Redesigning a minibinder against a GntR-type protein

The target was an HTH GntR-type domain-containing protein from Staphylococcaceae, and the sequence used may represent just one domain of it.

Target sequence: MEERTGLEHIVEQIHNLVEAENIQVGEKLPSERYLKDKLNVSRQSVREALRALELLGIIYVRRGEGTFLADIDNHQLFQLIGKYLIRTKRQQDEIIEIKEMIENHVRAKHGDRDMSVYDDDNQILKKIHVLLDKYSRAFNS

The binder was a 91-residue design with three helices.

Starting binder sequence: DPEAERIQKYLSSAIKLFQKLADDADDDDDDDDEDDRRFYEQLASQATQIERLFNRQIDNDDDDDDDDVGALNLLLQVDQFLDDLYSAFRQ

Here is the predicted structure of the unmutated complex.
């Protein structure tokens, strides 16, 4: 009976390695050979796990350069659905209006500081602003 | 519509992959495997819901007035799905 080395376990081990080695968005993942040796699994198993992660959009491959940790904000699903569903100038203008209302509120409360300093006590407002910013960037790309 | 087809293909492929990952997690009698199985089953469920909502939106494309609320709800669900998906791989 072989040890349990199913796809899920290898995906989890890759996650743990990314966290342990502090690999950031846009940074290169270790090679398949390194992963094979570090995780003590077959190369085919590593390849299957990386294929799964690429299919999900968690990593991407640049030919001749390697495999990289993807940015959630650039995920294909979010970009395509955003462009497909919010098509009219009216819809886009309405989203921008609400986004600006939030920014004006924050500016009035905290002065003219960077919007990235939403570490205040209003977590709902912060989440809404992040979402509206993502949506507005999807329309403009 | 090629853009709609890419969205549908991603969701269909992701759902199948999440189900496979859940099945692989369930092959062990470790308690951690139960949490992993539920995680991937939740992702499959979220992706299935998104697929259902998206298909409804494209079927009703000629109804402009009611699309705004449905579209925003779908985008919020996509954002939540991606946040959950990436939570396993984020620094």
């Amino acid at each position: 009976m072989e040890e349990r080395t199913g796809l899920e376990h290898i995906v989890e081990q890759i996650h743990n390695l990314v966290e342990a080695e502090n690999i950031q968005v846009g940074e290169k993942l270790p090679s398949e050979r390194y992963l094979k040796d570090k995780l003590n699994v077959s190369r085919q198993s590593v390849r299957e796990a990386l294929r799964a992660l690429e299919l999900l959009g968690i990593i991407y491959v640049r030919r001749g350069e390697g495999t990289f940790l993807a940015d959630i904000d650039n995920h294909q699903l979010f970009q395509l659905i955003g462009k497909y569903l919010i098509r009219t100038k009216r819809q886009q203008d309405e989203i921008i209006e609400i986004k600006e209302m939030i920014e004006n509120h924050v500016r009035a409360k905290h002065g003219d500081r960077d919007m990235s300093v939403y570490d205040d006590d209003n977590q709902i407002l912060k989440k809404i602003h992040v979402l509206l910013d993502k949506y507005s960037r999807a329309f403009n790309s | 519509d090629p853009e709609a087809e890419r969205i549908q293909k991603y969701l269909s492929s992701a759902i199948k992959l999440f189900q496979k990952l859940a099945d692989d997690a369930d092959d062990d009698d470790d308690d951690d495997d139960e949490d992993d199985r539920r995680f991937y089953e939740q992702l499959a469920s979220q992706a299935t819901q998104i697929e259902r909502l998206f298909n409804r939106q494209i079927d009703n494309d000629d109804d402009d007035d009611d699309d705004d609320v449905g579209a925003l709800n779908l985008l919020l669900q996509v954002d939540q799905f991606l946040d959950d998906l990436y939570s396993a791989f984020r620094q």

The site was a mostly helical, hydrophobic surface that included the target's Leu55, Leu56, Ile58, Leu77, Phe78, Ile81 and Leu85. Charged residues bordered it, with Glu8 and Glu12 in one region and Arg90, Lys127 and Lys134 elsewhere. Every structure and every change in binding here was computed, and none was checked by measurement. Each mutant was built on the running best, initially the starting design, and substitutions always refer to the binder.

1. Predicted binding by the D68T+V78F mutant trailed that of the running best by a wide margin. On the binder's third helix, Asp68 had formed a salt bridge with target Arg90 and a hydrogen bond with Gln91; threonine traded these for a hydrogen bond to Glu94. Phenylalanine at 78 met the same target residues as valine, so its bulk may simply have crowded them.

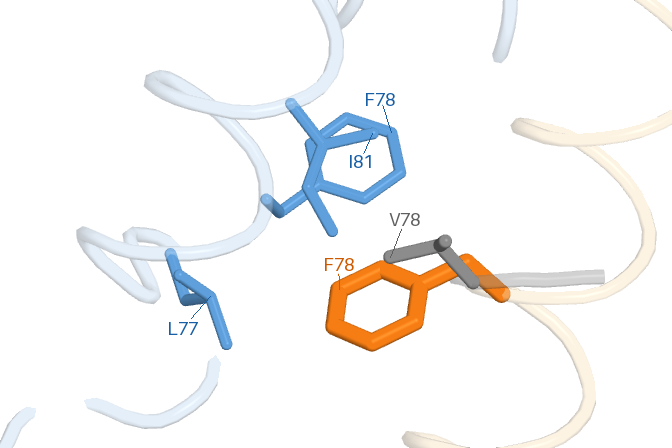
V78F beside target Leu77, Phe78 and Ile81, with the old side chain gray, the new one orange and target residues blue, as in all close-ups. Dashes in these pictures mark polar contacts in a single prediction; a bond that most other predictions lack is treated as absent in the text.

2. Against the running best, D33Q+L85R likely lost heavily on binding. The complex could not be modelled reliably, leaving the new contacts unknown. The binder's loop residue Asp33 had only grazed the target, whereas its Leu85 had rested on target Leu56 and Ile58. A charge in that greasy patch was the more plausible culprit.

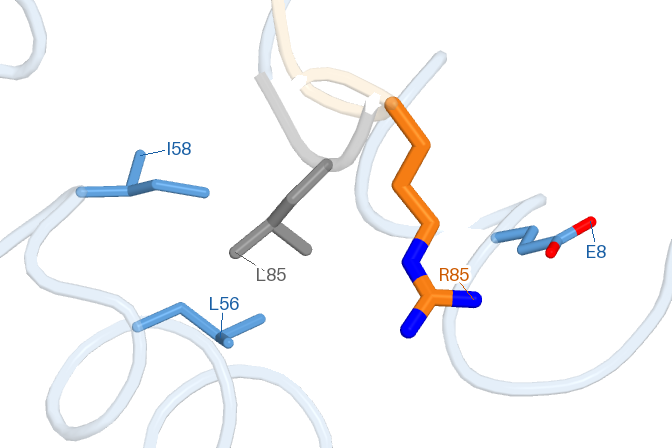
L85R with target Glu8, Leu56 and Ile58.

3. K20E+Y40F was predicted to impair binding severely. Lys20, on the binder's first helix, had leaned on target Leu7, while glutamate found no lasting partner. On the second helix, phenylalanine kept Tyr40's contact with target Glu8. Added negative charge near an acidic region may have hurt, but the substitutions were not separated.

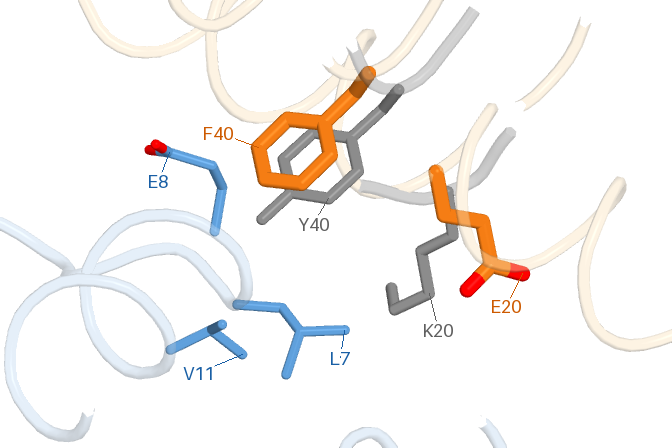
Y40F and K20E near target Leu7, Glu8 and Val11.

4. Modelled binding by A14I+D66G+L74T surpassed that of the running best. Isoleucine, like alanine, only brushed target Leu55 and Leu56, and position 66 stayed out of contact. Thr74 kept target Leu85 but let go of Ile81. Meanwhile, the binder's Tyr10 moved its hydrogen bond from the backbone of target Leu56 to that of Leu55, suggesting a resettled first helix. The contacts singled out no cause, and all three substitutions were carried forward.

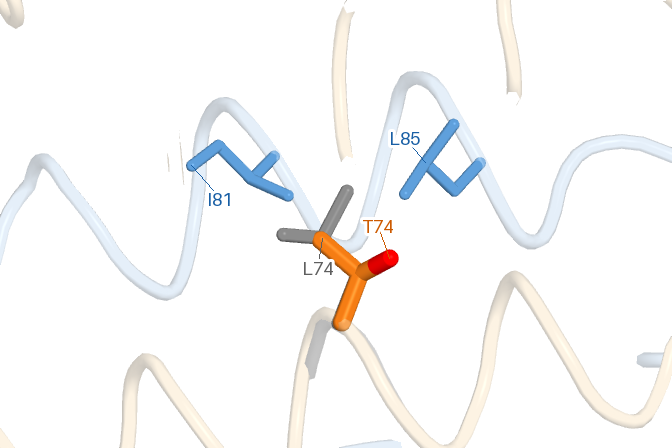
L74T beside target Ile81 and Leu85.

5. Compared with the new running best, D61Y+L75V likely lost on binding. In a binder loop, tyrosine replaced a salt bridge to target Arg87 with simple packing. Binder Leu75 had nestled among target Phe78, Ile81, Gly82, Ile86 and Tyr135, but the shorter valine reached only Phe78 and Tyr135, probably leaving the pocket underfilled.

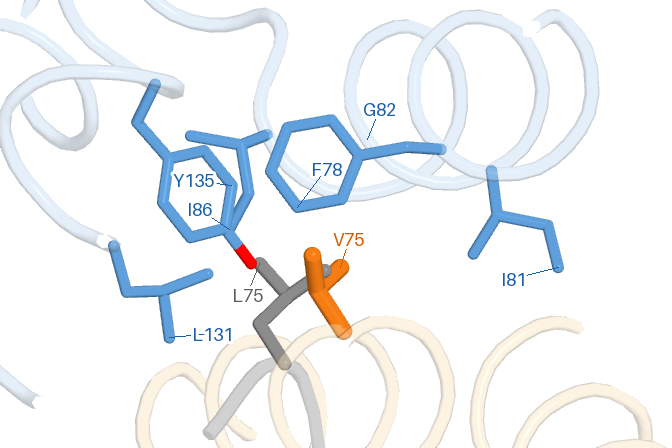
L75V among target Phe78, Ile81, Gly82, Ile86, Leu131 and Tyr135.

6. Y86K+R90L improved predicted binding to the target. Near the end of the binder's third helix, Tyr86 had touched target Ile72 and His75 and hydrogen-bonded to the Gly57 backbone. Lysine kept Ile72 and gained a salt bridge with Asp73. Leucine at 90 settled onto target Leu69 and Ile72, where arginine had merely skimmed His15. Both fitted their surroundings chemically, and the pair joined the running best.

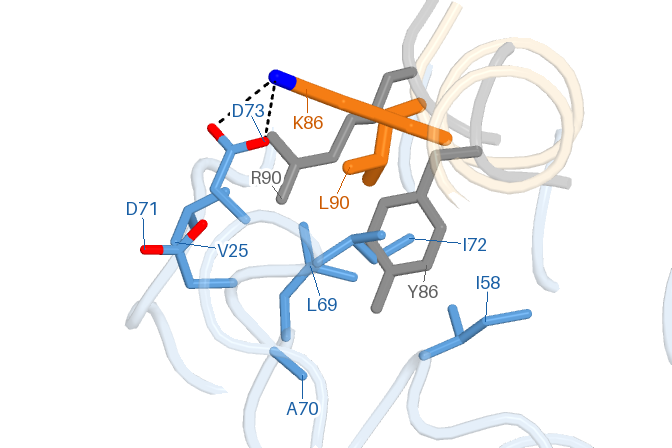
Y86K and R90L near target Leu69, Ile72 and Asp73.

7. Predicted binding by L11F+D24G+D27R fell short of the running best. All three sat on the binder's first helix. Phe11 added target Ile81 to leucine's contact with Leu77, Gly24 nearly lost Glu8, and position 27 remained unengaged. Glycine may have loosened the helix, or the ring may have fitted poorly despite its extra reach.

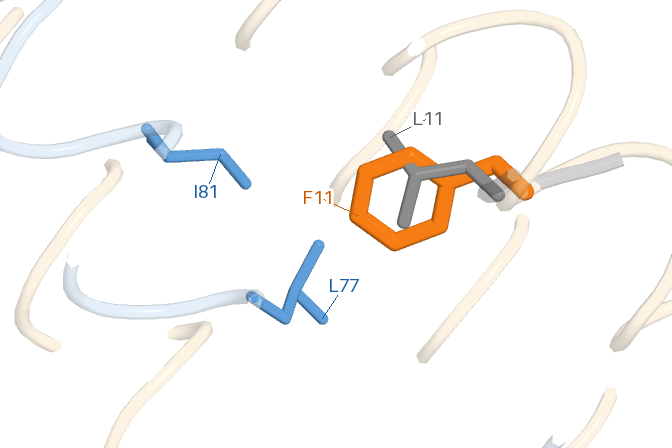
L11F against target Leu77 and Ile81.

8. Against the running best, D61I+A88H likely tied on binding. Both binder positions had made little contact in that design. Ile61 now lay against target Tyr84 and Arg87, and His88 hydrogen-bonded to Glu12 and, through its backbone, to His15. These peripheral additions brought no evident benefit, so neither was kept.

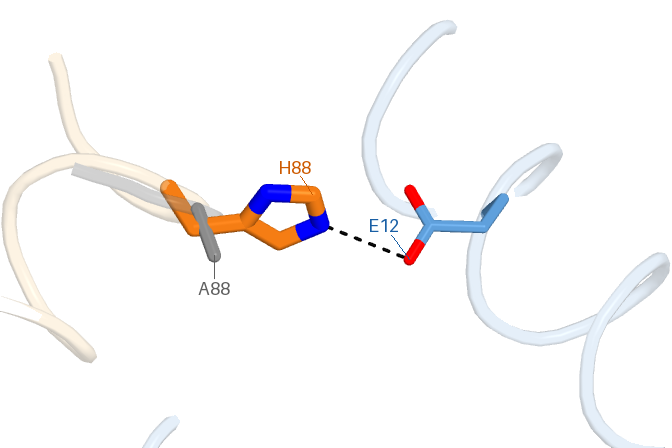
A88H beside target Glu12.

9. D24E+D68T left predicted binding essentially unmoved and was not adopted. Asp24 had rested against target Glu8, while the longer glutamate hydrogen-bonded to the backbone of Leu7 and Glu8. Thr68 again exchanged target Arg90 and Gln91 for Glu94. That pointed toward V78F as the trouble in the first mutant, although D24E could have masked a cost here.

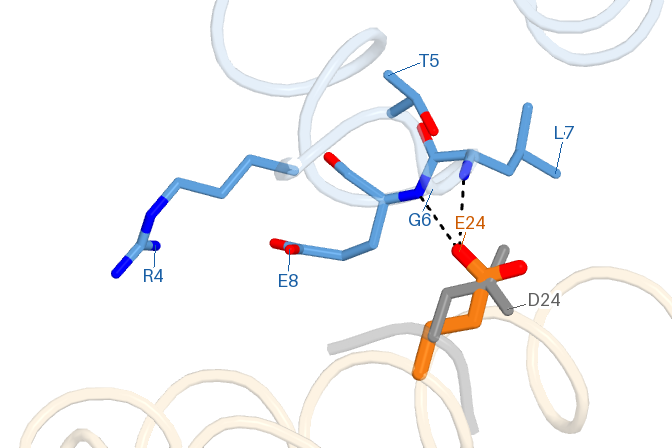
D24E along target Arg4 to Glu8.

10. Modelled binding by L72F+D79Y trailed that of the running best. On the binder's third helix, Leu72 had contacted target Tyr135, but phenylalanine only grazed Ile98. Tyr79 lay against target Lys127 and Leu131, giving up aspartate's salt bridge to Lys134. An acid seemed the better partner for this lysine-bearing helix.

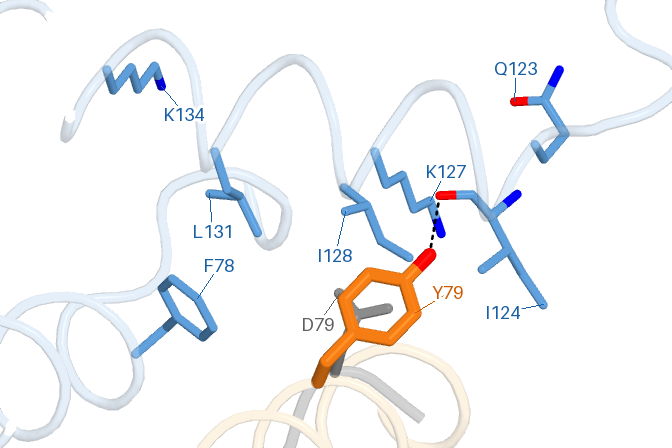
D79Y near target Phe78, Lys127, Leu131 and Lys134.

11. Set against the running best, D1I+D36K+L85F likely lost on binding. Ile1 still touched target Tyr84 but lacked aspartate's hydrogen bond. Lys36 turned a repulsion into a salt bridge with target Glu12. Phe85 added target Leu56 to leucine's Ile58 contact, yet binder Ile14 lost Leu56 and Phe89 lost Leu53, so the ring may have displaced its neighbors.

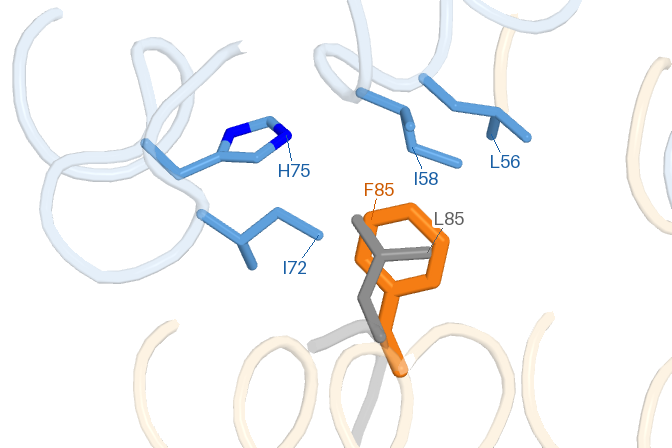
L85F with target Leu56, Ile58, Ile72 and His75.

12. D36P+L82F was computed to impair binding sharply. Proline removed Asp36's repulsion with target Glu8 and Glu12, but it can disrupt a helix, and this position lay in the binder's second. Phe82 kept leucine's contacts with target Ile72 and His75 and reached Leu77, which binder Phe81 then lost. Either distortion or crowding could have been responsible.

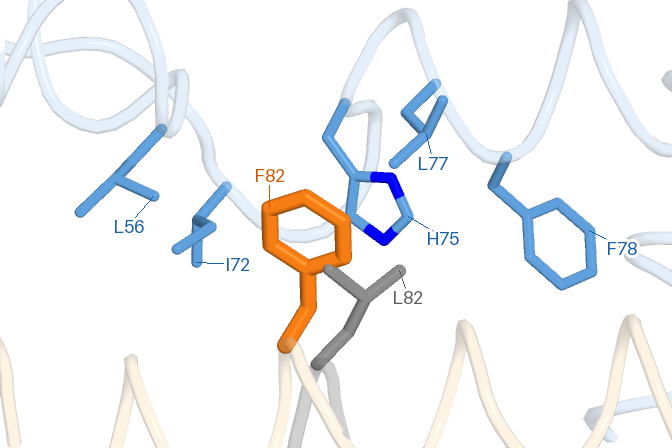
L82F among target Leu56, Ile72, His75, Leu77 and Phe78.

13. Predicted binding by L82Y+A88L fell below that of the running best. Tyr82 also extended to target Leu77 and added a hydrogen bond to the Leu56 backbone, while Leu88 made a backbone hydrogen bond to His15. Binder Phe81 again lost Leu77, strengthening the suspicion that a ring at 82 competed for its space.

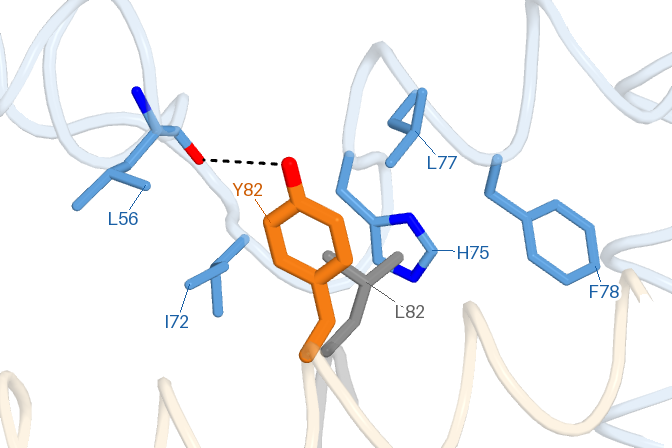
L82Y among target Leu56, Ile72, His75, Leu77 and Phe78.

14. Against the running best, L75F+L82I likely lost on binding. Phenylalanine at 75 retained target Gly82, Ile86 and Tyr135 but left Phe78 and Ile81. Isoleucine at 82 kept leucine's partners and added target Phe78. Both substitutions stayed hydrophobic, so shape was presumably what mattered.

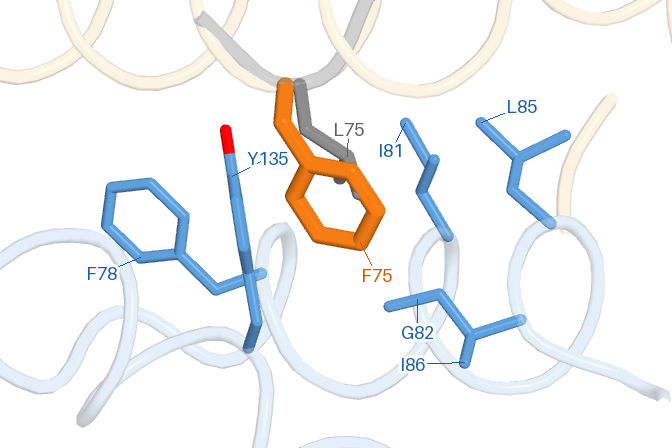
L75F with target Phe78, Ile81, Gly82, Leu85, Ile86 and Tyr135.

15. S13G+D68E+L75F greatly weakened predicted binding. Gly13 nearly lost serine's contact with target Leu55. Glu68 gave up the salt bridge to target Arg90 while staying close to the like-charged Glu94. This time Phe75 left target Ile81 and Ile86 for Lys134 and Ala138, again suggesting that the ring could not sit as leucine had.

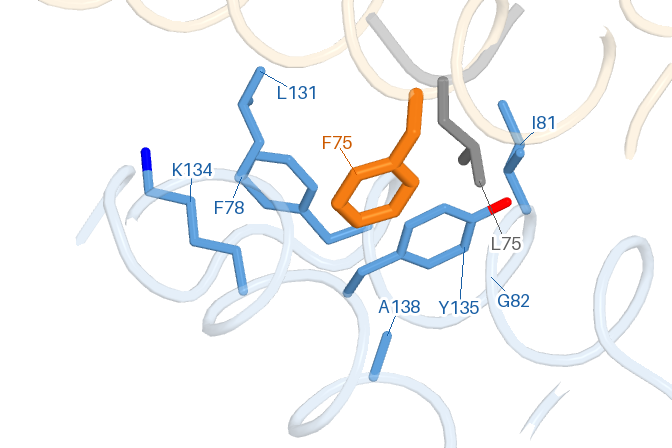
L75F with target Phe78, Ile81, Gly82, Lys134, Tyr135 and Ala138.

16. Modelled binding by D24K+V78L+L90S lagged behind the running best. Lys24 left target Glu8, and Ser90 abandoned Leu69 and Ile72. Leu78 added target Ile81 to valine's contacts with Leu77 and Phe78. A larger residue at 78 had again accompanied a loss, though the contacts forfeited elsewhere could equally explain it.

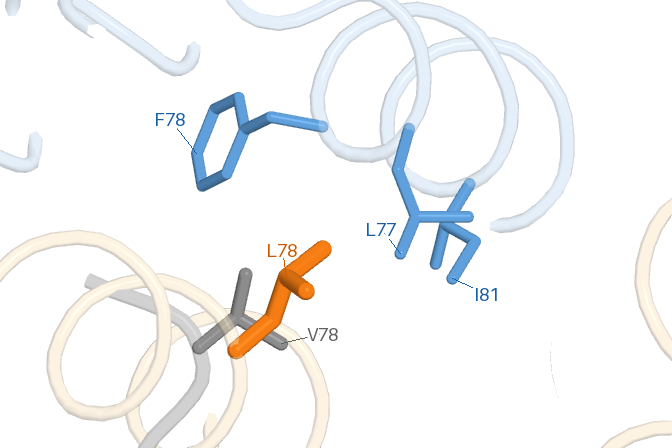
V78L against target Leu77, Phe78 and Ile81.

17. Compared with the running best, I14L+L90R likely tied on binding, and it was not retained. Leu14 touched target Leu55 as well as isoleucine's partner, Leu56. The restored arginine left target Leu69 and Ile72 for Glu19. Leucine at 90 therefore looked dispensable, hinting that Lys86 drove the earlier gain, unless I14L compensated here.

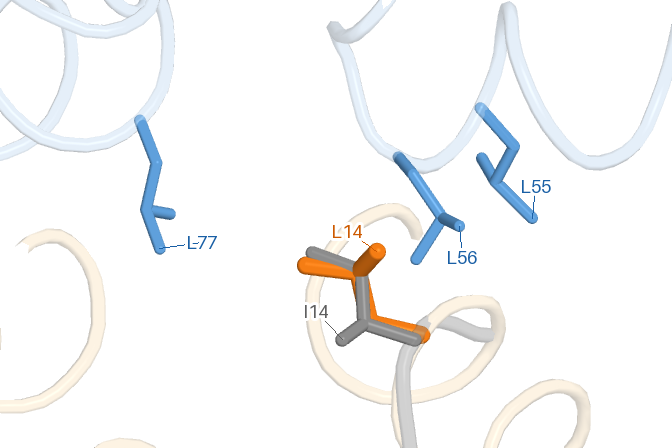
I14L near target Leu55, Leu56 and Leu77.

18. L21R+D24Y+L72A reduced predicted binding to the target. Arg21 kept target Leu7 but lost leucine's contact with Glu8, Tyr24 found no stable partner, and Ala72 scarcely reached Tyr135. Binder Lys20 and Ala25 also disengaged, as though that end of the first helix had lifted away.

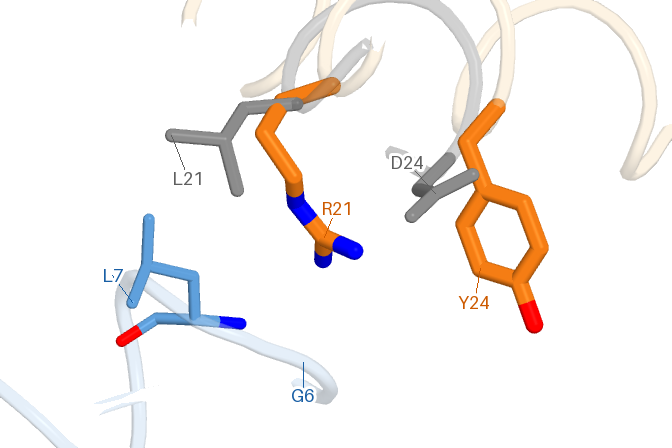
L21R and D24Y near target Gly6 and Leu7, with the old binder laid onto the new pose.

19. Predicted binding by Y40N+L72Y+L75H fell far below that of the running best. No trustworthy arrangement of the complex emerged. The original Tyr40 had touched target Glu8, and both binder leucines had met Tyr135. Placing a polar histidine in the hydrophobic pocket at 75 was a plausible, though unisolated, cause.

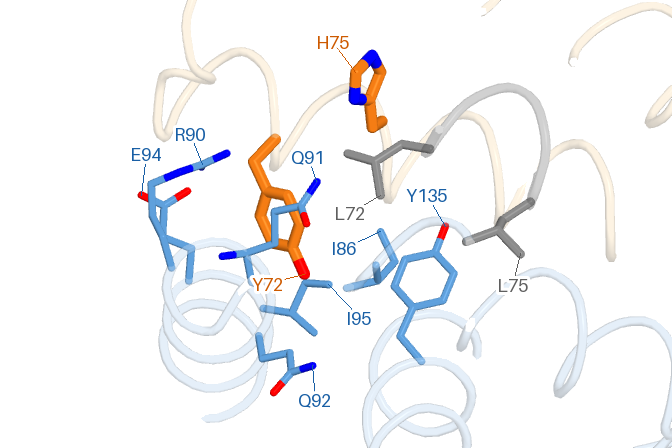
L75H and L72Y near target Ile86, Gln91, Ile95 and Tyr135, with the mutant laid onto the earlier design's pose.

The overall best was the sixth mutant, carrying A14I+D66G+L74T+Y86K+R90L. It was predicted to bind far better than the starting design, with a confidently modelled interface.

Final binder sequence: DPEAERIQKYLSSIIKLFQKLADDADDDDDDDDEDDRRFYEQLASQATQIERLFNRQIDNDDDDDGDDVGALNTLLQVDQFLDDLKSAFLQ

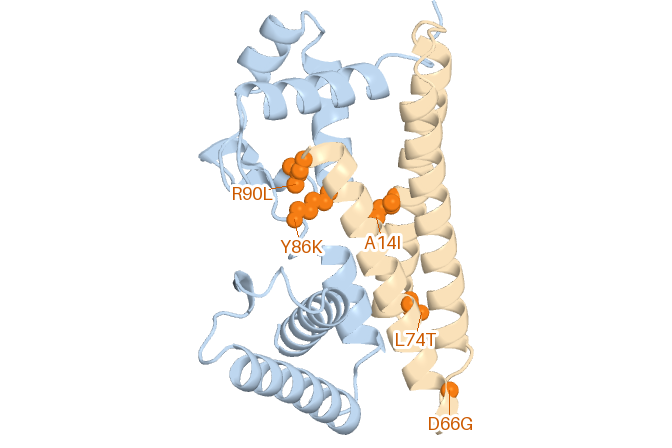
The whole final complex, with the target pale blue, the binder pale orange and side chains that differ from the start as orange spheres.

So what did this target want? Every mutant combined substitutions, so single-position preferences remained inferences. The predictions favored modest aliphatic side chains along the binder's third helix: Leu75 in the pocket around target Phe78, Ile81 and Tyr135, Val78 against Leu77 and Phe78, Leu82 against Ile72 and His75, and Leu85 against Ile58. On the first helix, they favored isoleucine or leucine at 14, alongside Tyr10 and Leu17, covering target Leu55 and Leu56.

At the rim, the predictions favored complementary charges, with binder Lys86 facing target Asp73, and Asp79 and Asp83 facing Lys134 and Lys127. Binder positions 68, 88 and 90 appeared more forgiving. The changes to avoid were rings at 75, 78, 82 or 85, a smaller residue at 75, polar or charged groups in the hydrophobic patches, and probably glycine or proline in the first two helices. Extra contacts alone did not reliably improve predicted binding.